User: The target is the spore protease YyaC from Bacillota.

Target sequence: MEIKNYTLSAFNNYAADGVAEALSDVIPLGKTPMFICIGSDLVLGDSLGPLVGTLLKKRSVSAYVYGTLNLPITAKEVEYAKTYLKQMHPSSVAVAIDAAVGSDDDVGLIKVVSRGLKPGLGVDKNLGLIGDVSIIGVVAAKSVKNYNLYNLTRLNLIYKMAEKIADGIQTFITDRFECDKVKTNA

Starting nanobody, numbered sequentially along its chain: QVQLVESGGGSVQAGGSLRLSCAASGSTDDIYAVGWFRQAPGKEREGVAALIIILEKTYYADSVKGRFTVSLDNAKNTVYLQMNSLKPEDTALYYCAAALRFRLNRLAESSYDYWGQGTQVTVSA

The two are predicted to dock like this:
């Protein structure tokens, strides 16, 4: 099965719609998503996931959301919880949301991939994938000289990315599950 | 405001190829998606292809998959429909359409906000 990988700029006027479009393609019709928002607010570059989760909760988006600024879930915690979350949601598609580093040209990109997420910085690479689908925000450039670039990420970038991702998720959930106005008798 | 002008229609023998063009003008930065539709004589207009610009994602009706290809030339604000292996059943008036936002059904007329006047494609046996 071929892995779908969609990339878009958080600064594009259609970024939120692009996220919604990508999610509609990678989440099969009839499957319910749940969102696992990975990270913490201890380092600004790691706060993308928790900020998305917080925005989704505040907007009362009609989906299960795990990981917020108030109750963050790190990659280690989600590894222990992923069997539990799968038992709680056996037929759901788990959508993992996390920050990443990339090339200079990739900073500001949002990626939606039809594959689970490899754990972030400092996590054992052999722990397996988190989720079934991933949304990745590239928040900083990778540098062999400057490991702390993750800590130098501007809040404006993180917040803008989080808003676009949350808007896109909200649009997707509304269109898939709440705006079924036509009952198919036409 | 968006204006769309189709061109490239004509007559061709079965098995031939045509390339349709959809030139967009006006507020072209507001275009989220471009769709191609066709209306055969006595039939309702049907969606045949769509392009979601931000993702470069394409959609095709089953009847044209593998034969038709949508592409974009950003520099010219033009979307193309390459039609290969044409059949008499492809004979129709072809329209391009533009959508300004995400919509659930990419091949439905109701998903599109602006329409061209159409260009005739005739495929002889």
């Amino acid at each position: 099965m071929e892995i779908k990988n969609y990339t878009l700029s958080a600064f594009n006027n259609y970024a939120a719609d692009g996220v919604a479009e990508a999610l509609s393609d990678v989440i099969p019709l009839g499957k319910t998503p749940m969102f696992i928002c990975i990270g913490s607010d201890l380092v600004l570059g790691d706060s993308l996931g928790p900020l998305v989760g917080t925005l989704l909760k505040k907007r009362s988006v009609s989906a299960y959301v795990y990981g917020t600024l108030n109750l963050p879930i790190t990659a280690k915690e989600v590894e222990y919880a992923k069997t539990y979350l799968k038992q709680m949601h056996p037929s759901s598609v788990a959508v993992a949301i996390d920050a990443a580093v990339g090339s200079d040209d990739d900073v500001g990109l949002i990626k939606v991939v039809s594959r689970g997420l490899k754990p972030g910085l400092g996590v054992d690479k052999n722990l397996g994938l988190i989720g079934d689908v991933s949304i990745i925000g590239v928040v900083a450039a990778k540098s062999v000289k400057n490991y702390n670039l993750y800590n130098l990420t501007r809040l404006n970038l993180i917040y803008k990315m989080a808003e676009k991702i949350a808007d896109g998720i909200q649009t997707f959930i509304t269109d898939r599950f709440e705006c079924d106005k036509v009952k198919t008798n036409a | 405001q968006v204006q769309l002008v189709e061109s490239g229609g004509g007559s061709v023998q079965a098995g031939g190829s045509l390339r349709l063009s959809c030139a967009a003008s006006g507020s072209t930065d507001d275009i989220y998606a471009v769709g191609w539709f066709r209306q055969a004589p006595g039939k309702e207009r049907e969606g045949v292809a769509a392009l979601i610009i931000i993702l470069e994602k394409t959609y095709y009706a089953d009847s044209v998959k593998g034969r038709f290809t949508v592409s974009l030339d950003n520099a010219k604000n033009t979307v193309y429909l390459q039609m290969n292996s044409l059949k008499p059943e492809d004979t129709a008036l072809y329209y391009c359409a533009a959508a300004l936002r995400f919509r659930l059904n990419r091949l439905a007329e109701s998903s599109y906000d602006y329409w061209g006047q159409g260009t005739q494609v005739t495929v002889s046996a």

All structures and outcomes here come from a structure prediction model and its rating of the interface, not from experiments.

The first step is p.Ile52Arg in the binder's CDR2, where isoleucine rests against target Glu21. What happens?

Expert: The design is far less likely to bind, by the model, so the start remains the parent. No reliable pose emerges. Arginine could in principle pair with glutamate, but it may be too long for this space.

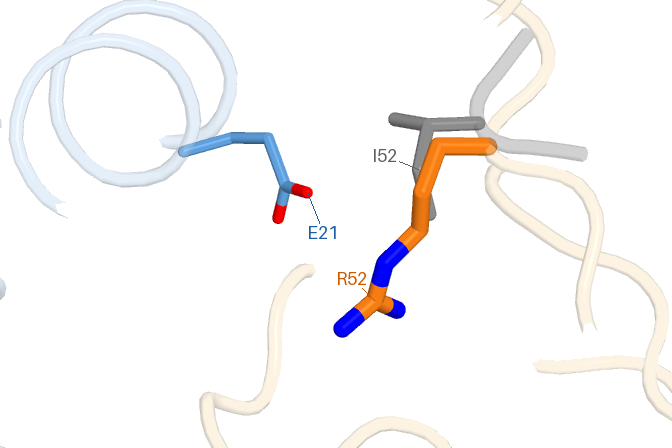
Binder change p.Ile52Arg beside target Glu21, with the old side chain gray, the new one orange and target residues blue. Each close-up shows one of several predicted models, with close polar atoms joined by dashes; some don't hold up in repeat predictions, and the text doesn't count them.

User: In CDR1, Tyr32 lies against target Tyr14 and Asp17, hydrogen bonding to the Asp17 backbone and to Glu21. What does p.Tyr32Ser do?

Expert: The modelled interface deteriorates sharply, and the change is dropped. The binder's placement becomes uncertain, probably because serine cannot cover the surface the ring occupied.

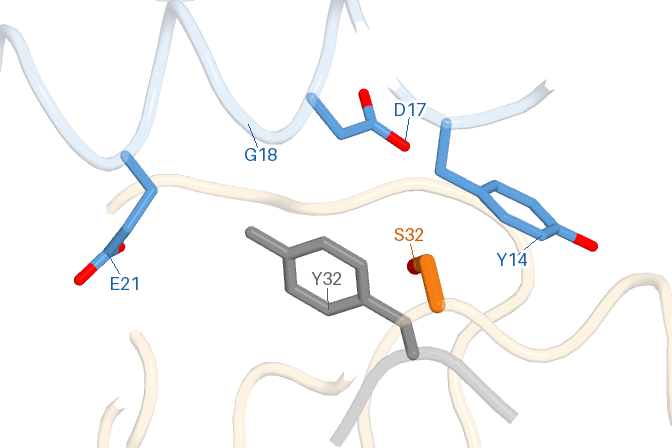
Binder change p.Tyr32Ser with target Tyr14, Asp17, Gly18 and Glu21.

User: Lys57 in CDR2 touches target Tyr6 and forms a salt bridge with Asp25. How about p.Lys57Phe?

Expert: It is far inferior by the score, and the parent stays. There is no dependable pose to inspect, but a broad, rigid ring may not fit where the flexible lysine did.

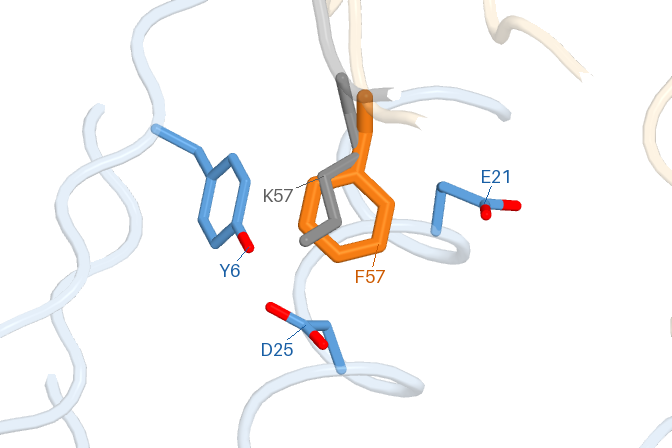
Binder change p.Lys57Phe with target Tyr6, Glu21 and Asp25.

User: And p.Ile54Met? This CDR2 isoleucine nestles against target Leu8, Asn12, Tyr14 and Gly18.

Expert: The model makes binding less likely, so Ile54 stays. The new contacts are uncertain. Both residues are hydrophobic, which suggests that this patch prefers isoleucine's compact, branched shape.

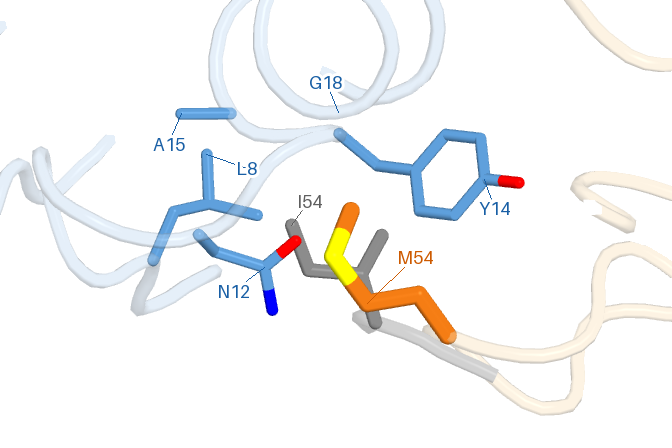
Binder change p.Ile54Met with target Leu8, Asn12, Tyr14, Ala15 and Gly18.

User: Tyr59 in CDR2 hydrogen bonds to target Glu21. What follows from p.Tyr59Leu?

Expert: The result is inferior by the score and is set aside. The model cannot place the binder with confidence. Leucine is shorter and has no hydroxyl to offer the glutamate, a plausible cause.

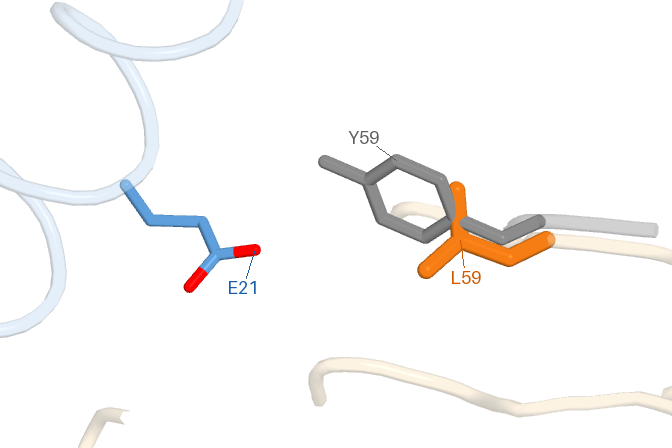
Binder change p.Tyr59Leu beside target Glu21.

User: In CDR3, Phe102 sits against target Asp17, Glu21, Thr171 and Asp175. How does p.Phe102Tyr fare?

Expert: The modelled interface improves, and this design becomes the parent. Tyr102 keeps those contacts, reaches target Ala20 and makes a backbone hydrogen bond to Asp17. A ring with a polar tip probably suits this acidic helical surface, although the new bond does not involve the hydroxyl.

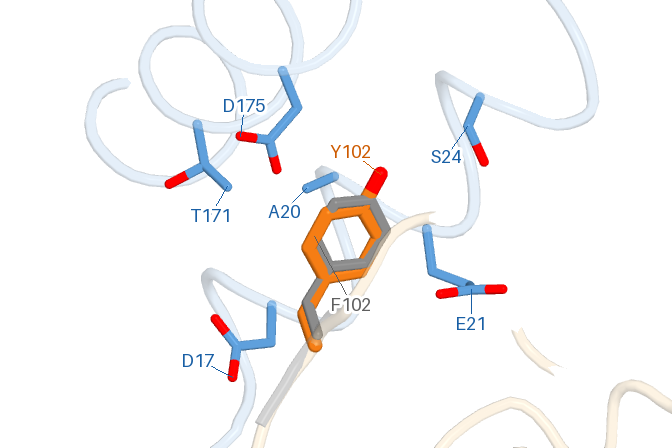
Binder change p.Phe102Tyr with target Asp17, Ala20, Glu21, Ser24, Thr171 and Asp175.

User: Ser110 in CDR3 has no consistent contact with the target. What about p.Ser110Phe?

Expert: It is about level with the parent by the score and is not kept. Phenylalanine finds no lasting partner either, so the position seems to lie outside the interface.

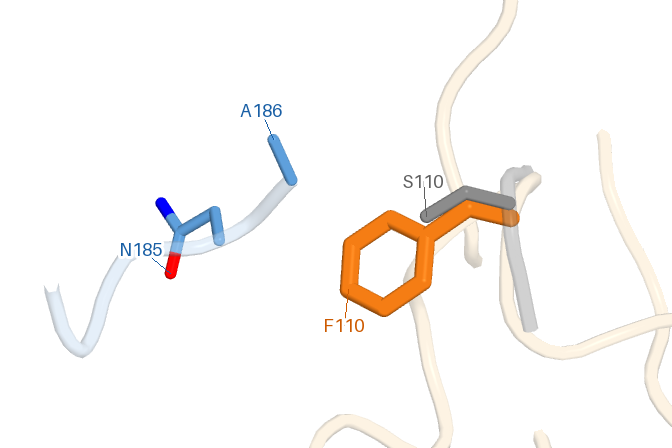
Binder change p.Ser110Phe with target Asn185 and Ala186.

User: In this parent, binder Tyr59 both leans on target Glu21 and hydrogen bonds to it. What does p.Tyr59Asn give?

Expert: Binding is far less likely, by the model, and Tyr59 stays. No trustworthy pose results. Asparagine can donate a hydrogen bond but, like leucine, presumably lacks the reach and flat surface of tyrosine.

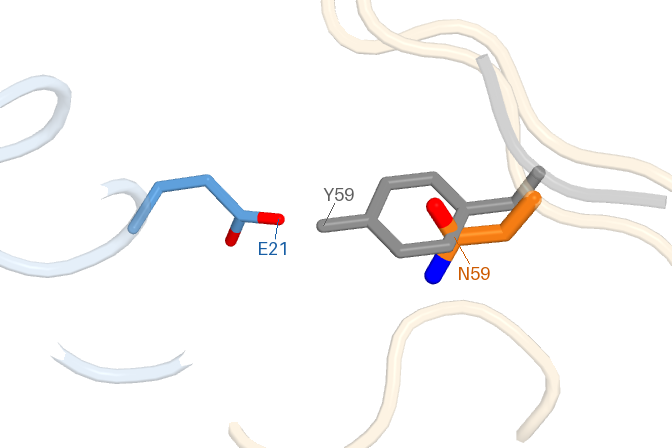
Binder change p.Tyr59Asn beside target Glu21.

User: Arg106 in CDR3 makes a salt bridge with target Glu21 and a hydrogen bond to Ser24. And p.Arg106Asn?

Expert: The modelled interface holds roughly steady, and the parent keeps arginine. Asn106 hydrogen bonds to Glu21, while the salt bridge and Ser24 bond vanish, as does the bond from binder Tyr32 to the target's Asp17 backbone. A neutral donor apparently suffices here.

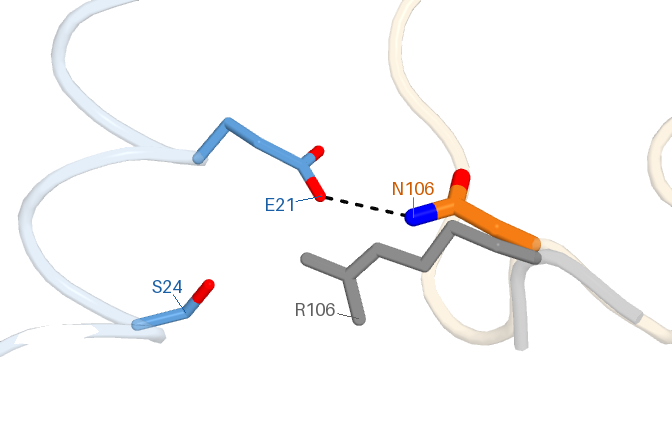
Binder change p.Arg106Asn with target Glu21 and Ser24.

User: Ile31 in CDR1 only grazes target Tyr14. What comes of p.Ile31Phe?

Expert: This design is superior by the score and takes over as parent. Phe31 also just brushes Tyr14, so the contacts do not explain the gain.

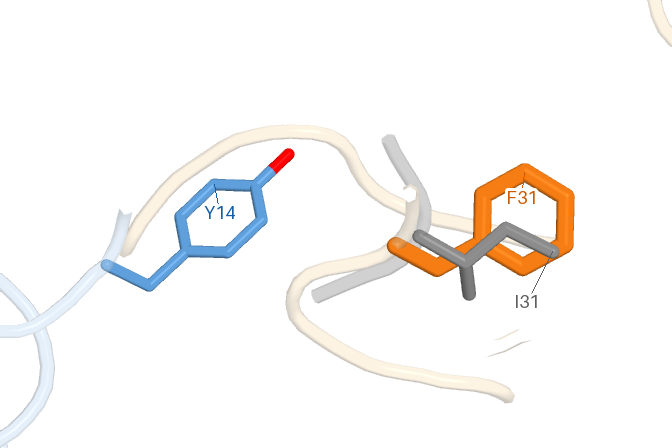
Binder change p.Ile31Phe beside target Tyr14.

User: Binder Tyr32 now rests on target Tyr14, Asp17 and Glu21, with a hydrogen bond to Glu21. How does p.Tyr32Phe compare?

Expert: It is more likely to bind, by the model, and the change is carried forward. Phe32 touches the same residues without the hydrogen bond. The ring seems to be what matters, and the hydroxyl may not repay the cost of shedding its water.

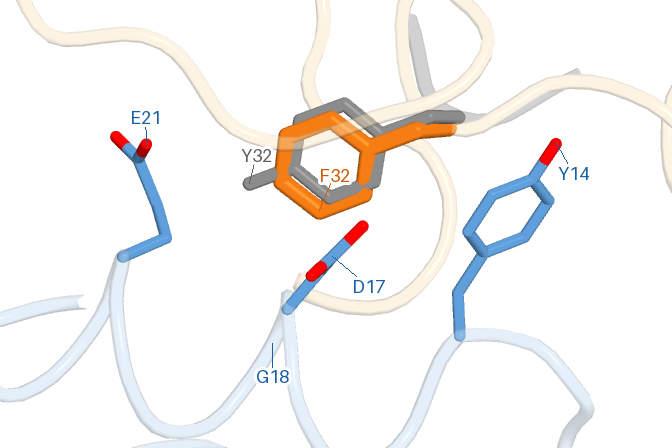
Binder change p.Tyr32Phe with target Tyr14, Asp17, Gly18 and Glu21.

User: Binder Lys57 lies along target Tyr6 and Asp25, hydrogen bonding to the former and forming a salt bridge with the latter. What about p.Lys57Leu?

Expert: By the score little changes, so Lys57 remains. Leucine still contacts both residues, without the polar bonds. The charge therefore looks dispensable, which points to shape as phenylalanine's earlier problem.

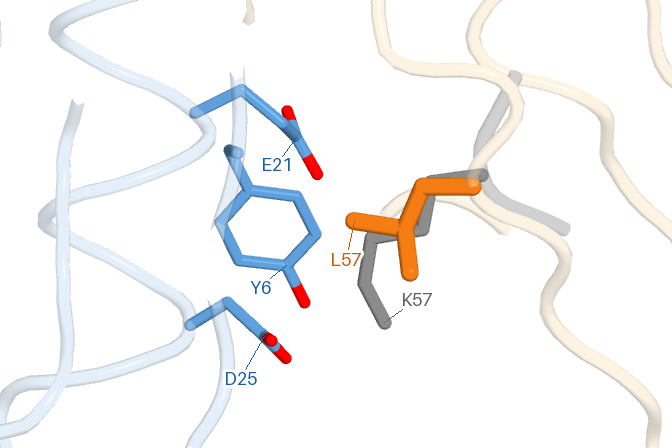
Binder change p.Lys57Leu with target Tyr6, Glu21 and Asp25.

User: The next step is p.Phe32His, at the binder ring that meets target Tyr14, Asp17 and Glu21. What is predicted?

Expert: The modelled interface deteriorates greatly, and Phe32 is retained. His32 touches Tyr14 and Asp17 and hydrogen bonds to Glu21, but binder Leu55 loses target Leu8, and binder Leu104 loses target Asp175. A smaller, more polar ring may seat the whole binder less snugly.

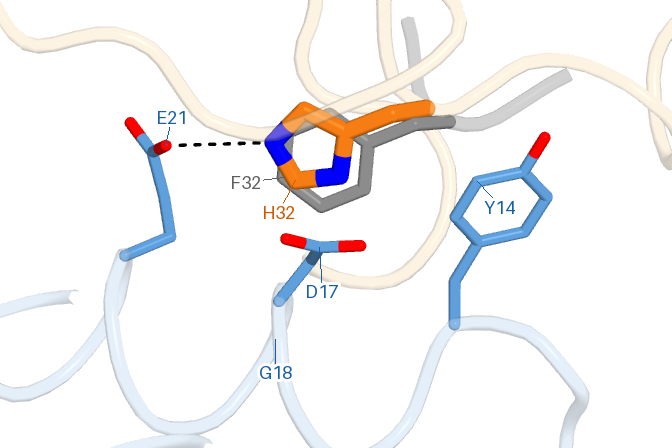
Binder change p.Phe32His with target Tyr14, Asp17, Gly18 and Glu21.

User: And p.Phe32Ser, starting from those same phenylalanine contacts?

Expert: That design is far inferior by the score and is discarded. As with serine here before, the model settles on no clear pose, reinforcing the inference that this position needs a large, mostly nonpolar ring.

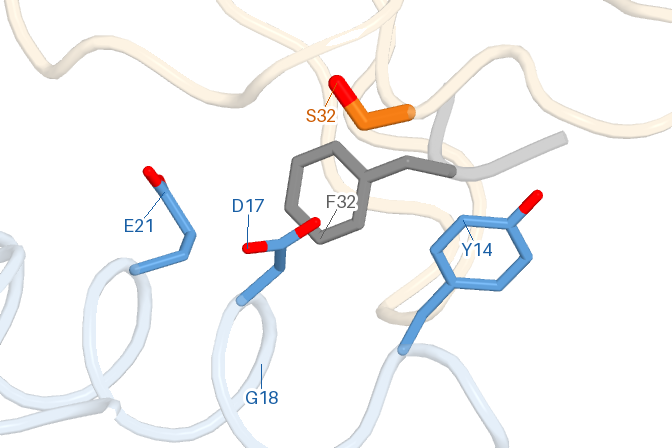
Binder change p.Phe32Ser with target Tyr14, Asp17, Gly18 and Glu21.

User: Binder Ile52 still rests against target Glu21. What does p.Ile52Val do?

Expert: Binding is about as likely as before, by the model, and the parent stands. Valine keeps the Glu21 contact, though binder Arg106 loses its hydrogen bond to target Ser24. A small branched side chain seems to fit where arginine does not.

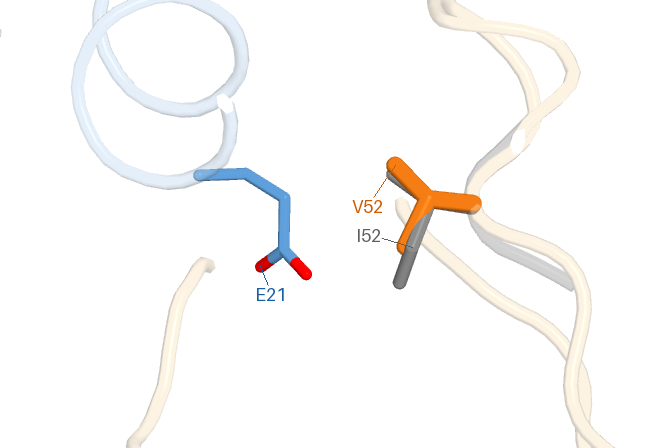
Binder change p.Ile52Val beside target Glu21.

User: Binder Tyr102 spans target Asp17, Ala20, Glu21, Ser24, Thr171 and Asp175, with a backbone hydrogen bond to Asp17. How about p.Tyr102Ser?

Expert: The model finds it far less likely to bind, so tyrosine stays. Ser102 touches only Asp17. Binder Phe32 and Leu55 also lose target Glu21 and Leu8 respectively, and binder Arg106 loses its bond to target Ser24. The ring probably anchors CDR3 and steadies the neighboring loops.

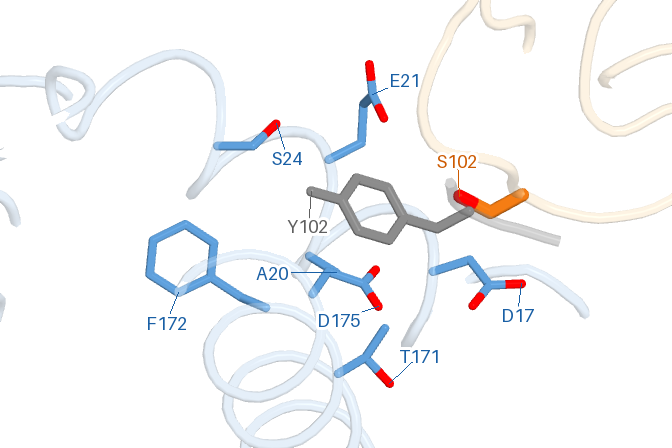
Binder change p.Tyr102Ser with target Asp17, Ala20, Glu21, Ser24, Thr171, Phe172 and Asp175.

User: Leu104 in CDR3 lies against target Asp175. What happens with p.Leu104Gln?

Expert: The modelled interface improves, making this the new parent. Gln104 keeps the contact and adds a hydrogen bond to the Asp175 backbone. An amide likely suits this polar spot better than a purely hydrophobic side chain.

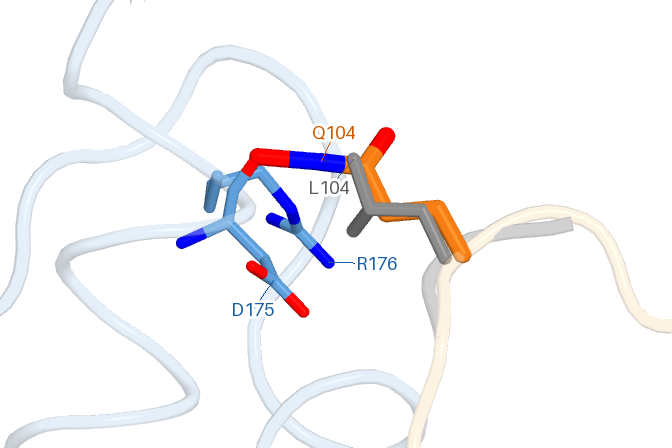
Binder change p.Leu104Gln with target Asp175 and Arg176.

User: Which design is best overall?

Expert: The one carrying p.Ile31Phe, p.Tyr32Phe, p.Phe102Tyr and p.Leu104Gln. It is far superior to the start by the score, and its interface is predicted with confidence.

Final sequence: QVQLVESGGGSVQAGGSLRLSCAASGSTDDFFAVGWFRQAPGKEREGVAALIIILEKTYYADSVKGRFTVSLDNAKNTVYLQMNSLKPEDTALYYCAAALRYRQNRLAESSYDYWGQGTQVTVSA

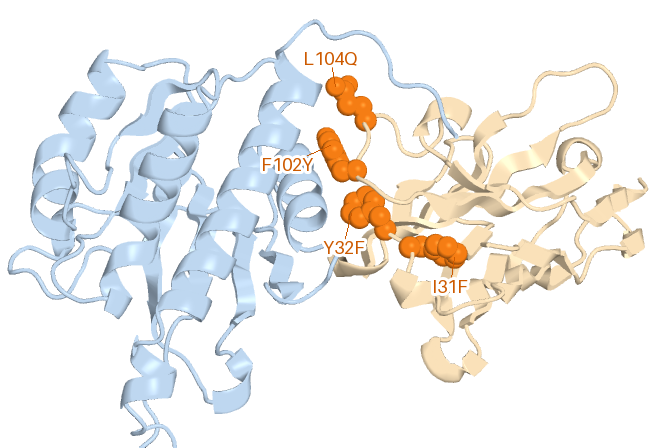
The whole final complex, with the target pale blue, the binder pale orange and side chains that differ from the start as orange spheres.

User: So what does this target want from a binder?

Expert: The predictions favor aromatic rings laid over the acidic helical surface around target Asp17 and Glu21. In the binder, that means phenylalanine at 32, tyrosine at 102 reaching across to target Thr171 and Asp175, and tyrosine at 59 hydrogen bonding to Glu21.

They also favor compact hydrophobic residues in CDR2, with isoleucine or valine at 52 and isoleucine at 54 against target Leu8 and Tyr14. Glutamine at binder position 104 supplies a polar partner for target Asp175, and phenylalanine at 31 helps for unclear reasons. Binder Leu55 and the backbones of Asp30 and Leu100 also meet the target, but no step tests them.

Despite the target's acidity, the salt bridges from binder positions 57 and 106 each appear replaceable. What the predictions disfavor is serine at 32 or 102, histidine at 32, leucine or asparagine at 59, methionine at 54, and bulky replacements such as arginine at 52 or phenylalanine at 57.